User: How can a binder grip a surface where exposed aromatic rings lie beside a run of acidic side chains? The target is a DUF1987 domain-containing protein from Pseudomonas.

Target sequence: MDNFYIDATATSPEVDFRFDQHLLSIKGESYPENAAAFYAPIVQQLRGFLESCKEVRITTNIALAYFNSSSTKMLFSIFDALDRSAQAGNHIEVNWYHDEEDETIFEFGEELKADFTSIIFNDHPITT

Starting minibinder, 94 residues: EEEELEEILEEDEEDDADIDKLVHVLYKYRHMRPRERAEFVLKFLDGKKDNQLFRKIRQYFERNVEGASDDELRKLLRRLYRMLYRFLFRRFRR

Structure prediction before any mutation:
């Protein structure tokens, strides 16, 4: 499966899925005009990759400084796919990066951690 | 007070899009000086007079901005941002 890359824009994050390295990344800010249209190919690629994985280790790095409500729905879809892959026997590690001063991003990460218990969720406060 | 703002948000069935816009404004101008940011937020809320939720938030916010120090304004703006964001989270989980 070929690696998958989307450049960041003013309203949408960089997506860098290095499937050959089992290394997934979403970085930037997310408030696209149509969150479903932006995230549909991303979720499709992610699901296709995860379906091909058997007892492998996958690292996902998520560094979103801001995301709107429609993007939160899509993040739940991404985490659901990751969690189902973990339940199927893969080792899924998620690194959640947030400004140490940003309580809201931290708290949203805690909600994801509580809902998706099969993944290994690592919180990373950073200085920005 | 923080409890009053929670009650305003719980009682209102207004459009999530307006709340999303306010949250984005708060984020976008997060580095602005607190009095300038608070005044900008009040102006933004005043521009949405037809929105009943925004009128209630404006009344609450205006009462707490008057005479407030820079530190008090920072806490007020941070509280507003956090509570609005949590409100949006709750609606997507239910």
């Amino acid at each position: 499966m070929d690696n998958f890359y989307i450049d960041a824009t003013a309203t949408s994050p960089e997506v860098d899925f290095r499937f050959d390295q089992h290394l997934l990344s979403i970085k930037g800010e997310s408030y696209p005009e149509n969150a479903a249209a932006f995230y549909a190919p991303i979720v499709q690629q992610l699901r296709g990759f995860l379906e091909s994985c058997k007892e492998v280790r996958i690292t996902t790095n998520i560094a979103l400084a801001y995301f709107n409500s429609s993007s939160t729905k899509m993040l739940f879809s991404i985490f659901d796919a990751l969690d189902r892959s973990a339940q199927a026997g893969n080792h899924i590690e998620v690194n959640w990066y947030h400004d140490e001063e940003d309580e809201t991003i931290f708290e949203f990460g805690e909600e994801l951690k509580a809902d998706f218990t099969s993944i290994i969720f690592n919180d990373h406060p950073i200085t920005t | 007070e923080e409890e009053e703002l929670e009650e305003i948000l719980e009682e209102d069935e207004e459009d999530d899009a307006d709340i999303d816009k306010l949250v984005h404004v708060l984020y976008k101008y997060r580095h602005m000086r607190p009095r300038e940011r608070a005044e900008f937020v009040l102006k933004f809320l005043d521009g949405k007079k037809d929105n009943q939720l925004f009128r209630k938030i404006r009344q609450y916010f205006e009462r707490n901005v008057e005479g407030a120090s820079d530190d008090e304004l920072r806490k007020l703006l941070r509280r507003l941002y956090r509570m609005l964001y949590r409100f949006l989270f709750r609606r997507f989980r239910r």

Model: It has to cover the rings while leaving the carboxylates either paired or in water. Here the binder's helix 2 lies against target Tyr31 and Tyr66, and its helix 5 runs past Phe67 and along the acidic stretch from Glu103 to Asp115. Every structure and binding verdict here comes from computation, not experiment. Each round mutates the best design so far, the template.

User: What happens with Y27E, Y81K and F92Y? Binder Tyr27 hydrogen-bonds to target Glu29 and rests against Ala65 and Tyr66, while Tyr81 meets target Thr104 and Phe92 meets target Lys73.

Model: Predicted binding is greatly reduced, and the binder has no reliable placement. Glutamate at 27 may repel target Glu29, though any of the mutations could contribute.

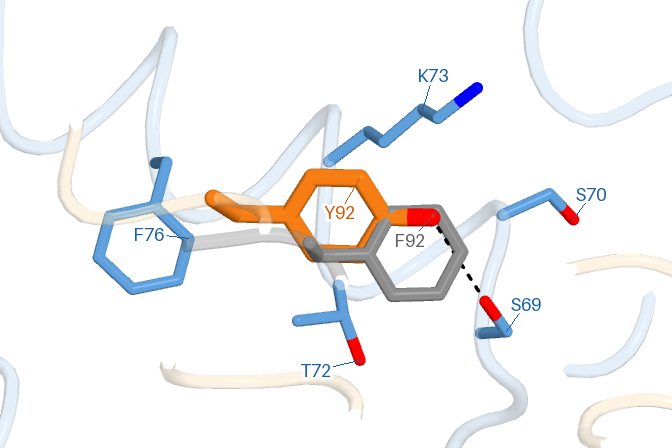
F92Y near target Ser69, Thr72 and Lys73, with the old side chain gray, the new one orange and target residues blue. Dashes in these pictures mark polar contacts in a single prediction; the text counts only contacts that most of the models share.

User: And D20M, Y27V and F89L? Besides Tyr27, this replaces Asp20, which hydrogen-bonds to the backbone and side chain of target Ser69, and Phe89, which nestles among target Phe67, Thr72 and Phe108.

Model: The set is predicted to destabilize the complex severely, leaving its geometry uncertain. Methionine cannot reproduce the aspartate's hydrogen bonds, nor valine the tyrosine's, so helix 2 plausibly loses its anchors.

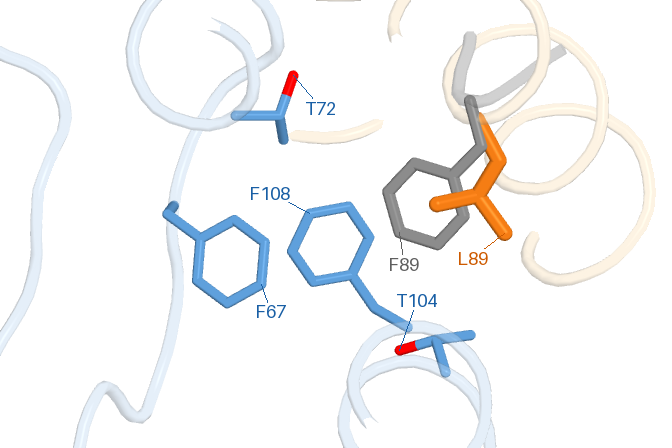
F89L laid onto the template's pose, with target Phe67, Thr72 and Phe108.

User: What about Y85P, L88K and R93N in helix 5? Tyr85 touches target Thr104 and Phe67, hydrogen-bonding to the latter's backbone. Leu88 contacts target Ser69, and Arg93 forms salt bridges with target Glu111 and Asp115.

Model: These are predicted to be very harmful, and no dependable complex emerges. Proline probably distorts the helix, and asparagine lacks the charge for those salt bridges.

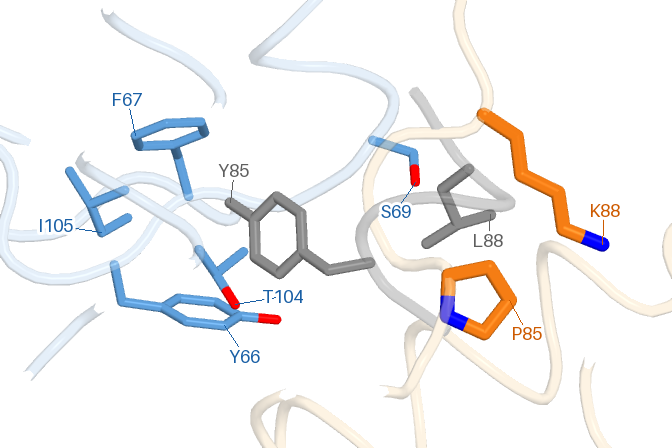
Y85P and L88K beside target Phe67, Ser69 and Thr104.

User: Suppose H24Y joins Y27R. Binder His24 leans on target Tyr31 and Tyr66, a helical turn from Tyr27.

Model: The modelled interface deteriorates sharply, with no trustworthy contacts to inspect. Arginine could in principle pair with target Glu29, but it may be a poor substitute for a ring against Tyr66. The larger residue at 24 could also crowd the site.

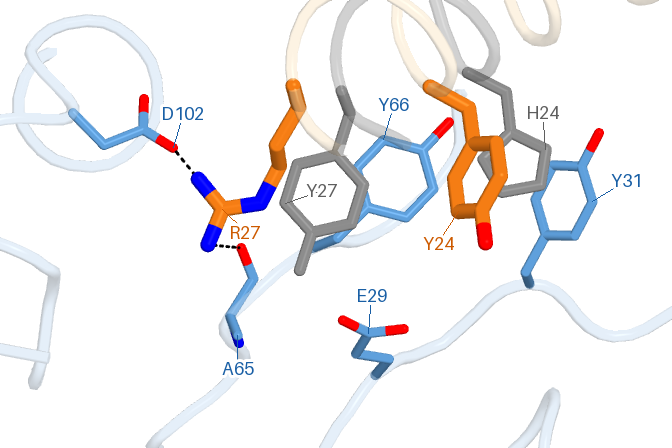
H24Y and Y27R with target Glu29, Tyr31 and Tyr66.

User: How do E14I, Y85M and F89W fare? Binder Glu14 sits in a loop without lasting target contact, while Tyr85 and Phe89 both touch target Phe67.

Model: Predicted binding is essentially unchanged, so the template stays. Met85 keeps target Thr104 but loses Phe67, and Trp89 lies against target Thr104, Glu107 and Phe108. Either both positions are adaptable, or a gain at one offsets a loss at the other.

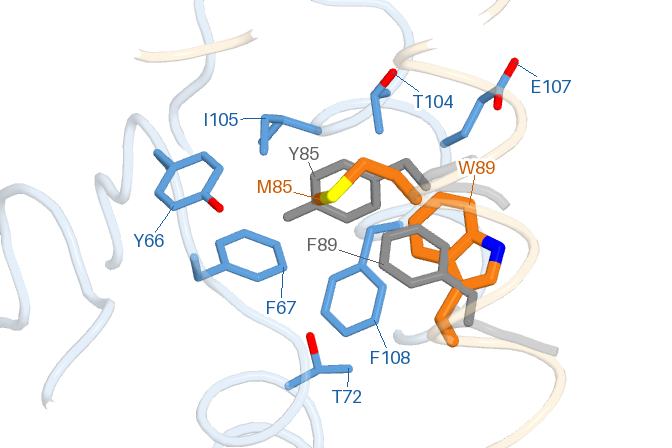
Y85M and F89W among target Phe67, Thr104, Glu107 and Phe108.

User: What of D20E, Y27R, Y81F and F89L? The old residues' target partners include Ser69, Glu29, Thr104 and Phe108, respectively.

Model: This round is expected to reduce affinity, and the binding mode is unresolved. Y27R is the most drastic chemical change, although even the extra methylene of Glu20 could misalign the hydrogen bonds to target Ser69.

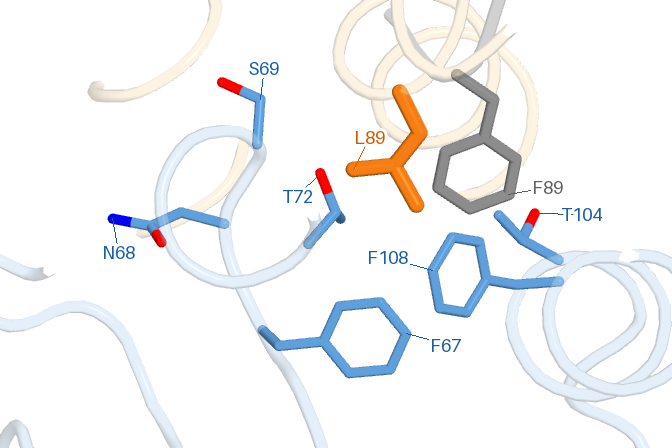
F89L near target Phe67, Thr72 and Phe108.

User: And R86Q, F89E and R93K? Binder Arg86 pairs with target Glu107, Phe89 covers target Phe108, and Arg93 pairs with target Glu111 and Asp115.

Model: Predicted binding is much reduced, with no convincing docked arrangement. Removing a positive charge and adding a negative one opposite an acidic helix probably trades attraction for repulsion.

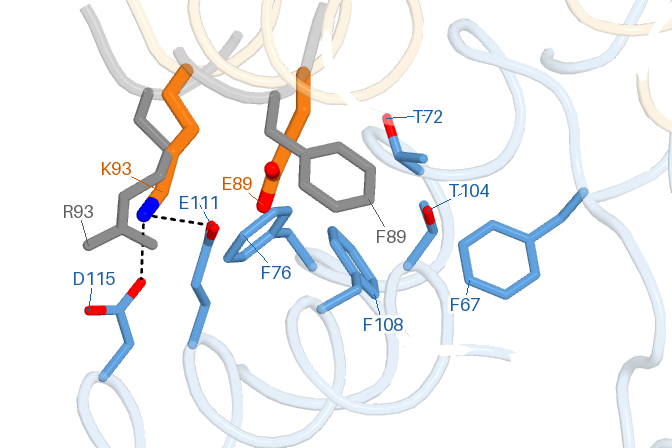
F89E and R93K with target Phe108, Glu111 and Asp115.

User: What do Y81Q, Y85V, R86Y and L88Y do? Both binder tyrosines touch target Thr104, while Arg86 reaches target Glu107 and Leu88 meets target Ser69.

Model: They are predicted to destabilize the complex greatly, and new contacts cannot be assigned. Possible causes include the lost salt bridge and the short, branched valine, which suits helices poorly.

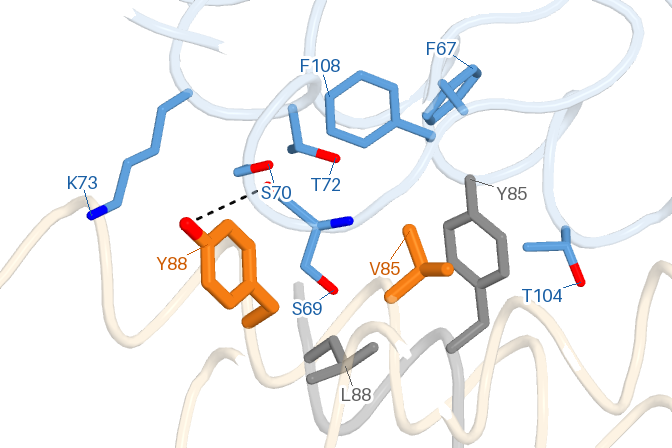
Y85V and L88Y near target Phe67, Ser69 and Thr104.

User: How about Y27R with A38G? Tyr27 has its hydrogen bond to target Glu29, whereas Ala38, in binder helix 3, has no persistent target partner.

Model: The pair is expected to reduce affinity steeply, and the binder finds no clear position. Losing the tyrosine is the likelier cause, since only it touches the target, although glycine can loosen a helix.

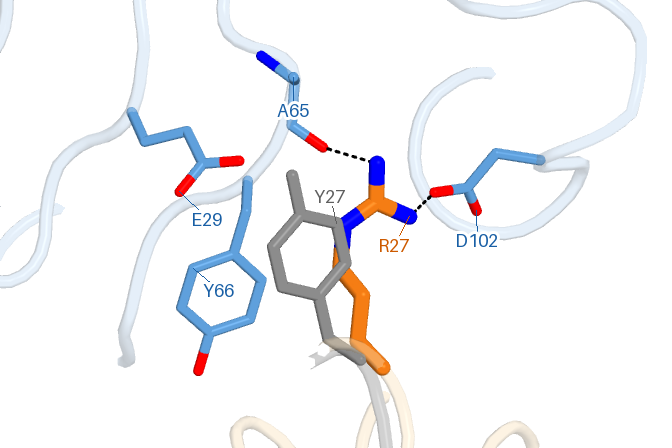
Y27R beside target Glu29, Ala65 and Tyr66.

User: What follows from E1G, F54E and F89R? Binder Glu1, at the chain's start, and Phe54, in helix 4, make no regular target contact. Phe89 sits against target Phe67, Thr72 and Phe108.

Model: The combination is predicted to be harmless but no better, so it is not kept. Arg89 lies along target Phe108 and forms a salt bridge with Glu111. That charge pairing may make up for the lost ring.

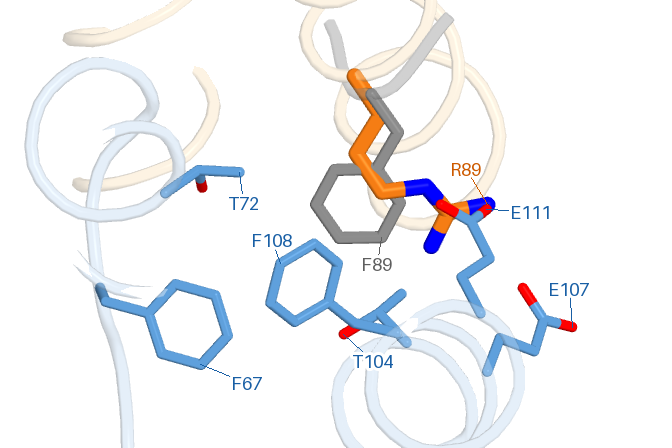
F89R with target Phe67, Phe108 and Glu111.

User: And Y27R, Q59D and F92V? Tyr27 rests on target Tyr66 and Phe92 on target Lys73, while Gln59 in binder helix 4 has no consistent partner.

Model: The modelled interface deteriorates, and its arrangement is too uncertain to describe. Every design carrying Arg27 has lost ground, which casts suspicion on that mutation without isolating it.

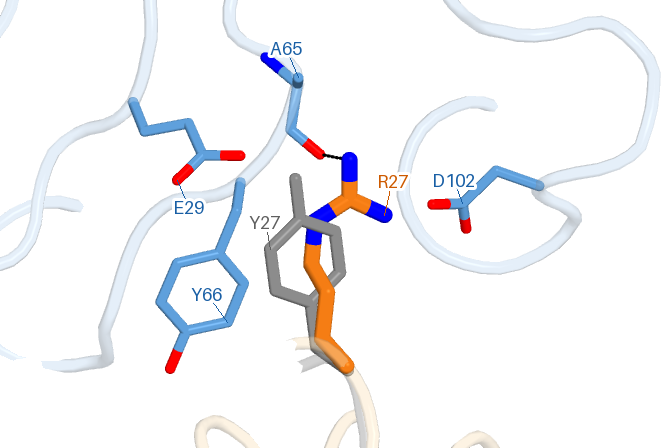
Y27R near target Glu29, Tyr66 and Asp102.

User: What about Y27M and R78H? Tyr27 spans target Glu29, Ala65 and Tyr66, and Arg78 in binder helix 5 touches target Glu103.

Model: They are predicted to be strongly harmful, with no well-defined complex. Methionine is hydrophobic but offers neither ring nor hydroxyl, which may be what position 27 needs. Histidine also removes most of the positive charge at 78.

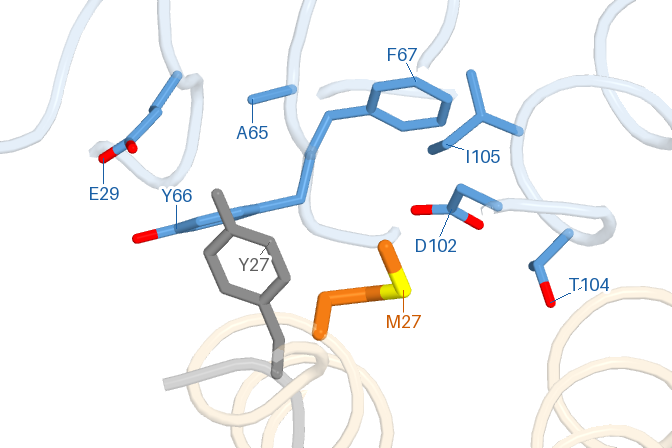
Y27M with target Glu29, Ala65 and Tyr66.

User: How do D20K, R82Y and F92Y compare? Asp20 holds target Ser69, Arg82 pairs with target Glu103 and touches Thr104, and Phe92 meets target Lys73.

Model: Predicted binding is drastically reduced, and the docking is unreliable. Lysine's side chain cannot accept hydrogen bonds as aspartate does, and tyrosine cannot keep the salt bridge, so both contact helices may suffer.

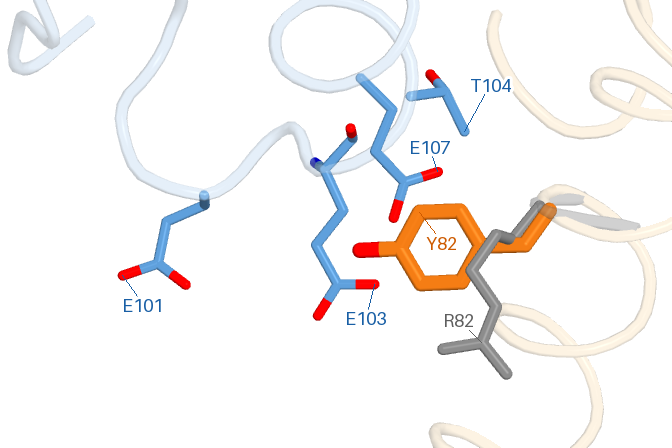
R82Y laid onto the template's pose, with target Glu103, Thr104 and Glu107.

User: What happens with Y85W and F92V? Tyr85 hydrogen-bonds to the backbone of target Phe67, and Phe92 leans on target Lys73.

Model: This pair is expected to enhance affinity, and the variant becomes the template. Trp85 gives up the hydrogen bond but still touches target Phe67 and Thr104, while Val92 fits against target Ser69, Thr72 and Lys73. The smaller valine may let the helix settle more snugly, though the credit cannot be divided.

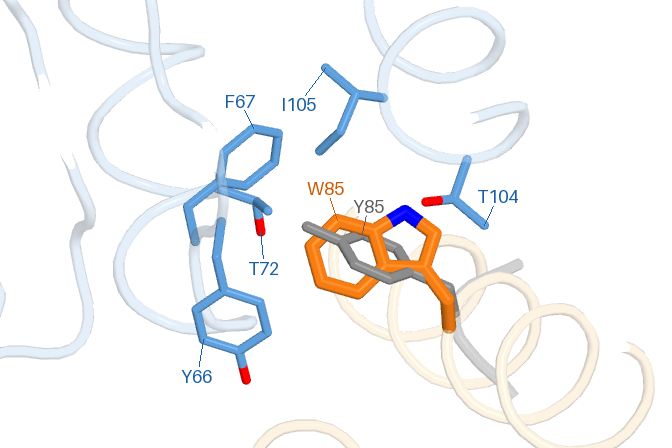
Y85W beside target Phe67 and Thr104.

User: And A38G, W85K and F89M? Binder Ala38 still lacks a target partner, Trp85 touches target Phe67 and Thr104, and in this template Phe89 contacts target Phe76, Phe108 and Glu111.

Model: The modelled interface improves, and all three are carried forward. Lys85 restores the hydrogen bond to target Phe67's backbone and keeps Thr104, Met89 retains target Phe108 and Glu111, and Gly38 makes no stable contact. Elsewhere, binder Tyr81 gains a hydrogen bond to target Asp102, while Leu88 leaves target Ser69. Lysine plausibly suits this spot by combining reach, a hydrogen-bond donor and positive charge near an acidic surface.

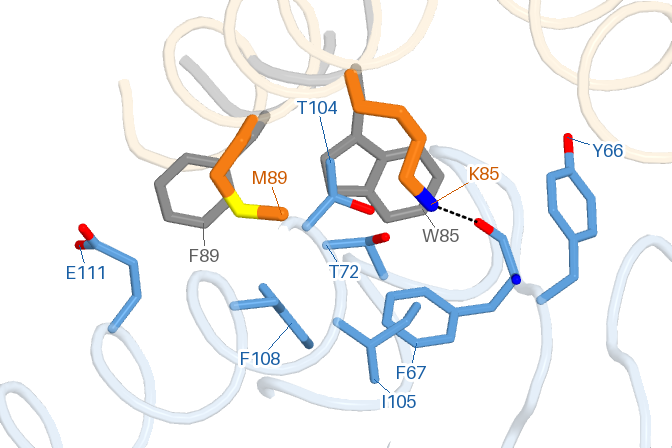
W85K and F89M with target Phe67, Thr104, Phe108 and Glu111.

User: What about R37F, F40H, M83V and M89R? Binder Arg37 and Phe40 in helix 3 and Met83 in helix 5 have no sustained target contact. Met89 rests on target Phe108 and Glu111.

Model: The round is predicted to stabilize the complex, so this becomes the template. Arg89 keeps both contacts and adds salt bridges to target Glu107 and Glu111, while binder Val92 loses a contact with target Phe76. The salt bridges are a likely reason, but Arg89 brought no net gain in an earlier combination. Context or the other mutations may matter in ways the contacts do not explain.

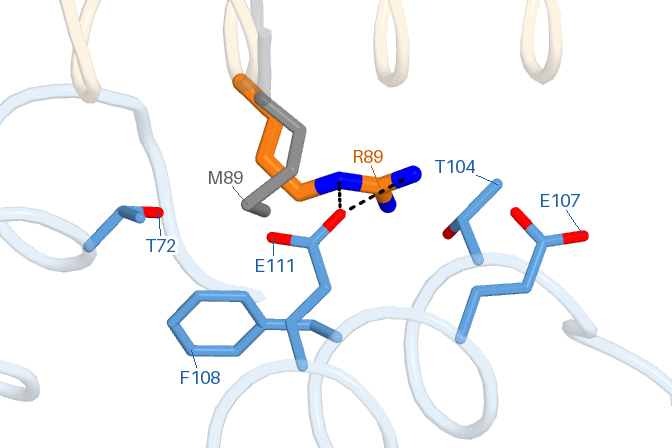
M89R among target Glu107, Phe108 and Glu111.

User: Which design is best overall?

Model: The current template, whose predicted binding is greatly improved over the start, with a confidently modelled interface. It carries R37F, A38G, F40H, M83V, Y85K, F89R and F92V.

Final sequence: EEEELEEILEEDEEDDADIDKLVHVLYKYRHMRPREFGEHVLKFLDGKKDNQLFRKIRQYFERNVEGASDDELRKLLRRLYRVLKRFLRRRVRR

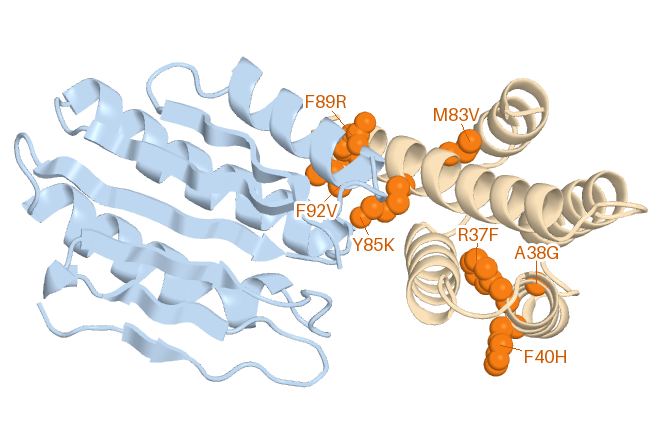
The final complex, with the target pale blue, the binder pale orange and side chains that differ from the start as orange spheres.

User: So what does this target want from a binder?

Model: On binder helix 2, the predictions favor keeping Asp20 to hydrogen-bond with target Ser69, His24 against target Tyr31 and Tyr66, and Tyr27 to cover target Tyr66 while bonding to Glu29.

On helix 5, they favor long, positive side chains. Binder Arg78, Arg82, Arg86, Arg89 and Arg93 together pair with target Glu101, Glu103, Glu107, Glu111 and Asp115, and position 89 also needs enough nonpolar length to cover target Phe108. Donors fit at 81 and 85, where tyrosine reaches target Asp102 and lysine reaches the backbone of target Phe67. A compact valine suits position 92.

They disfavor replacing Asp20 or Tyr27, removing the helix 5 arginines, placing an acid at 89, or putting proline or valine at 85. Because mutations always came in groups, each of these preferences remains an inference.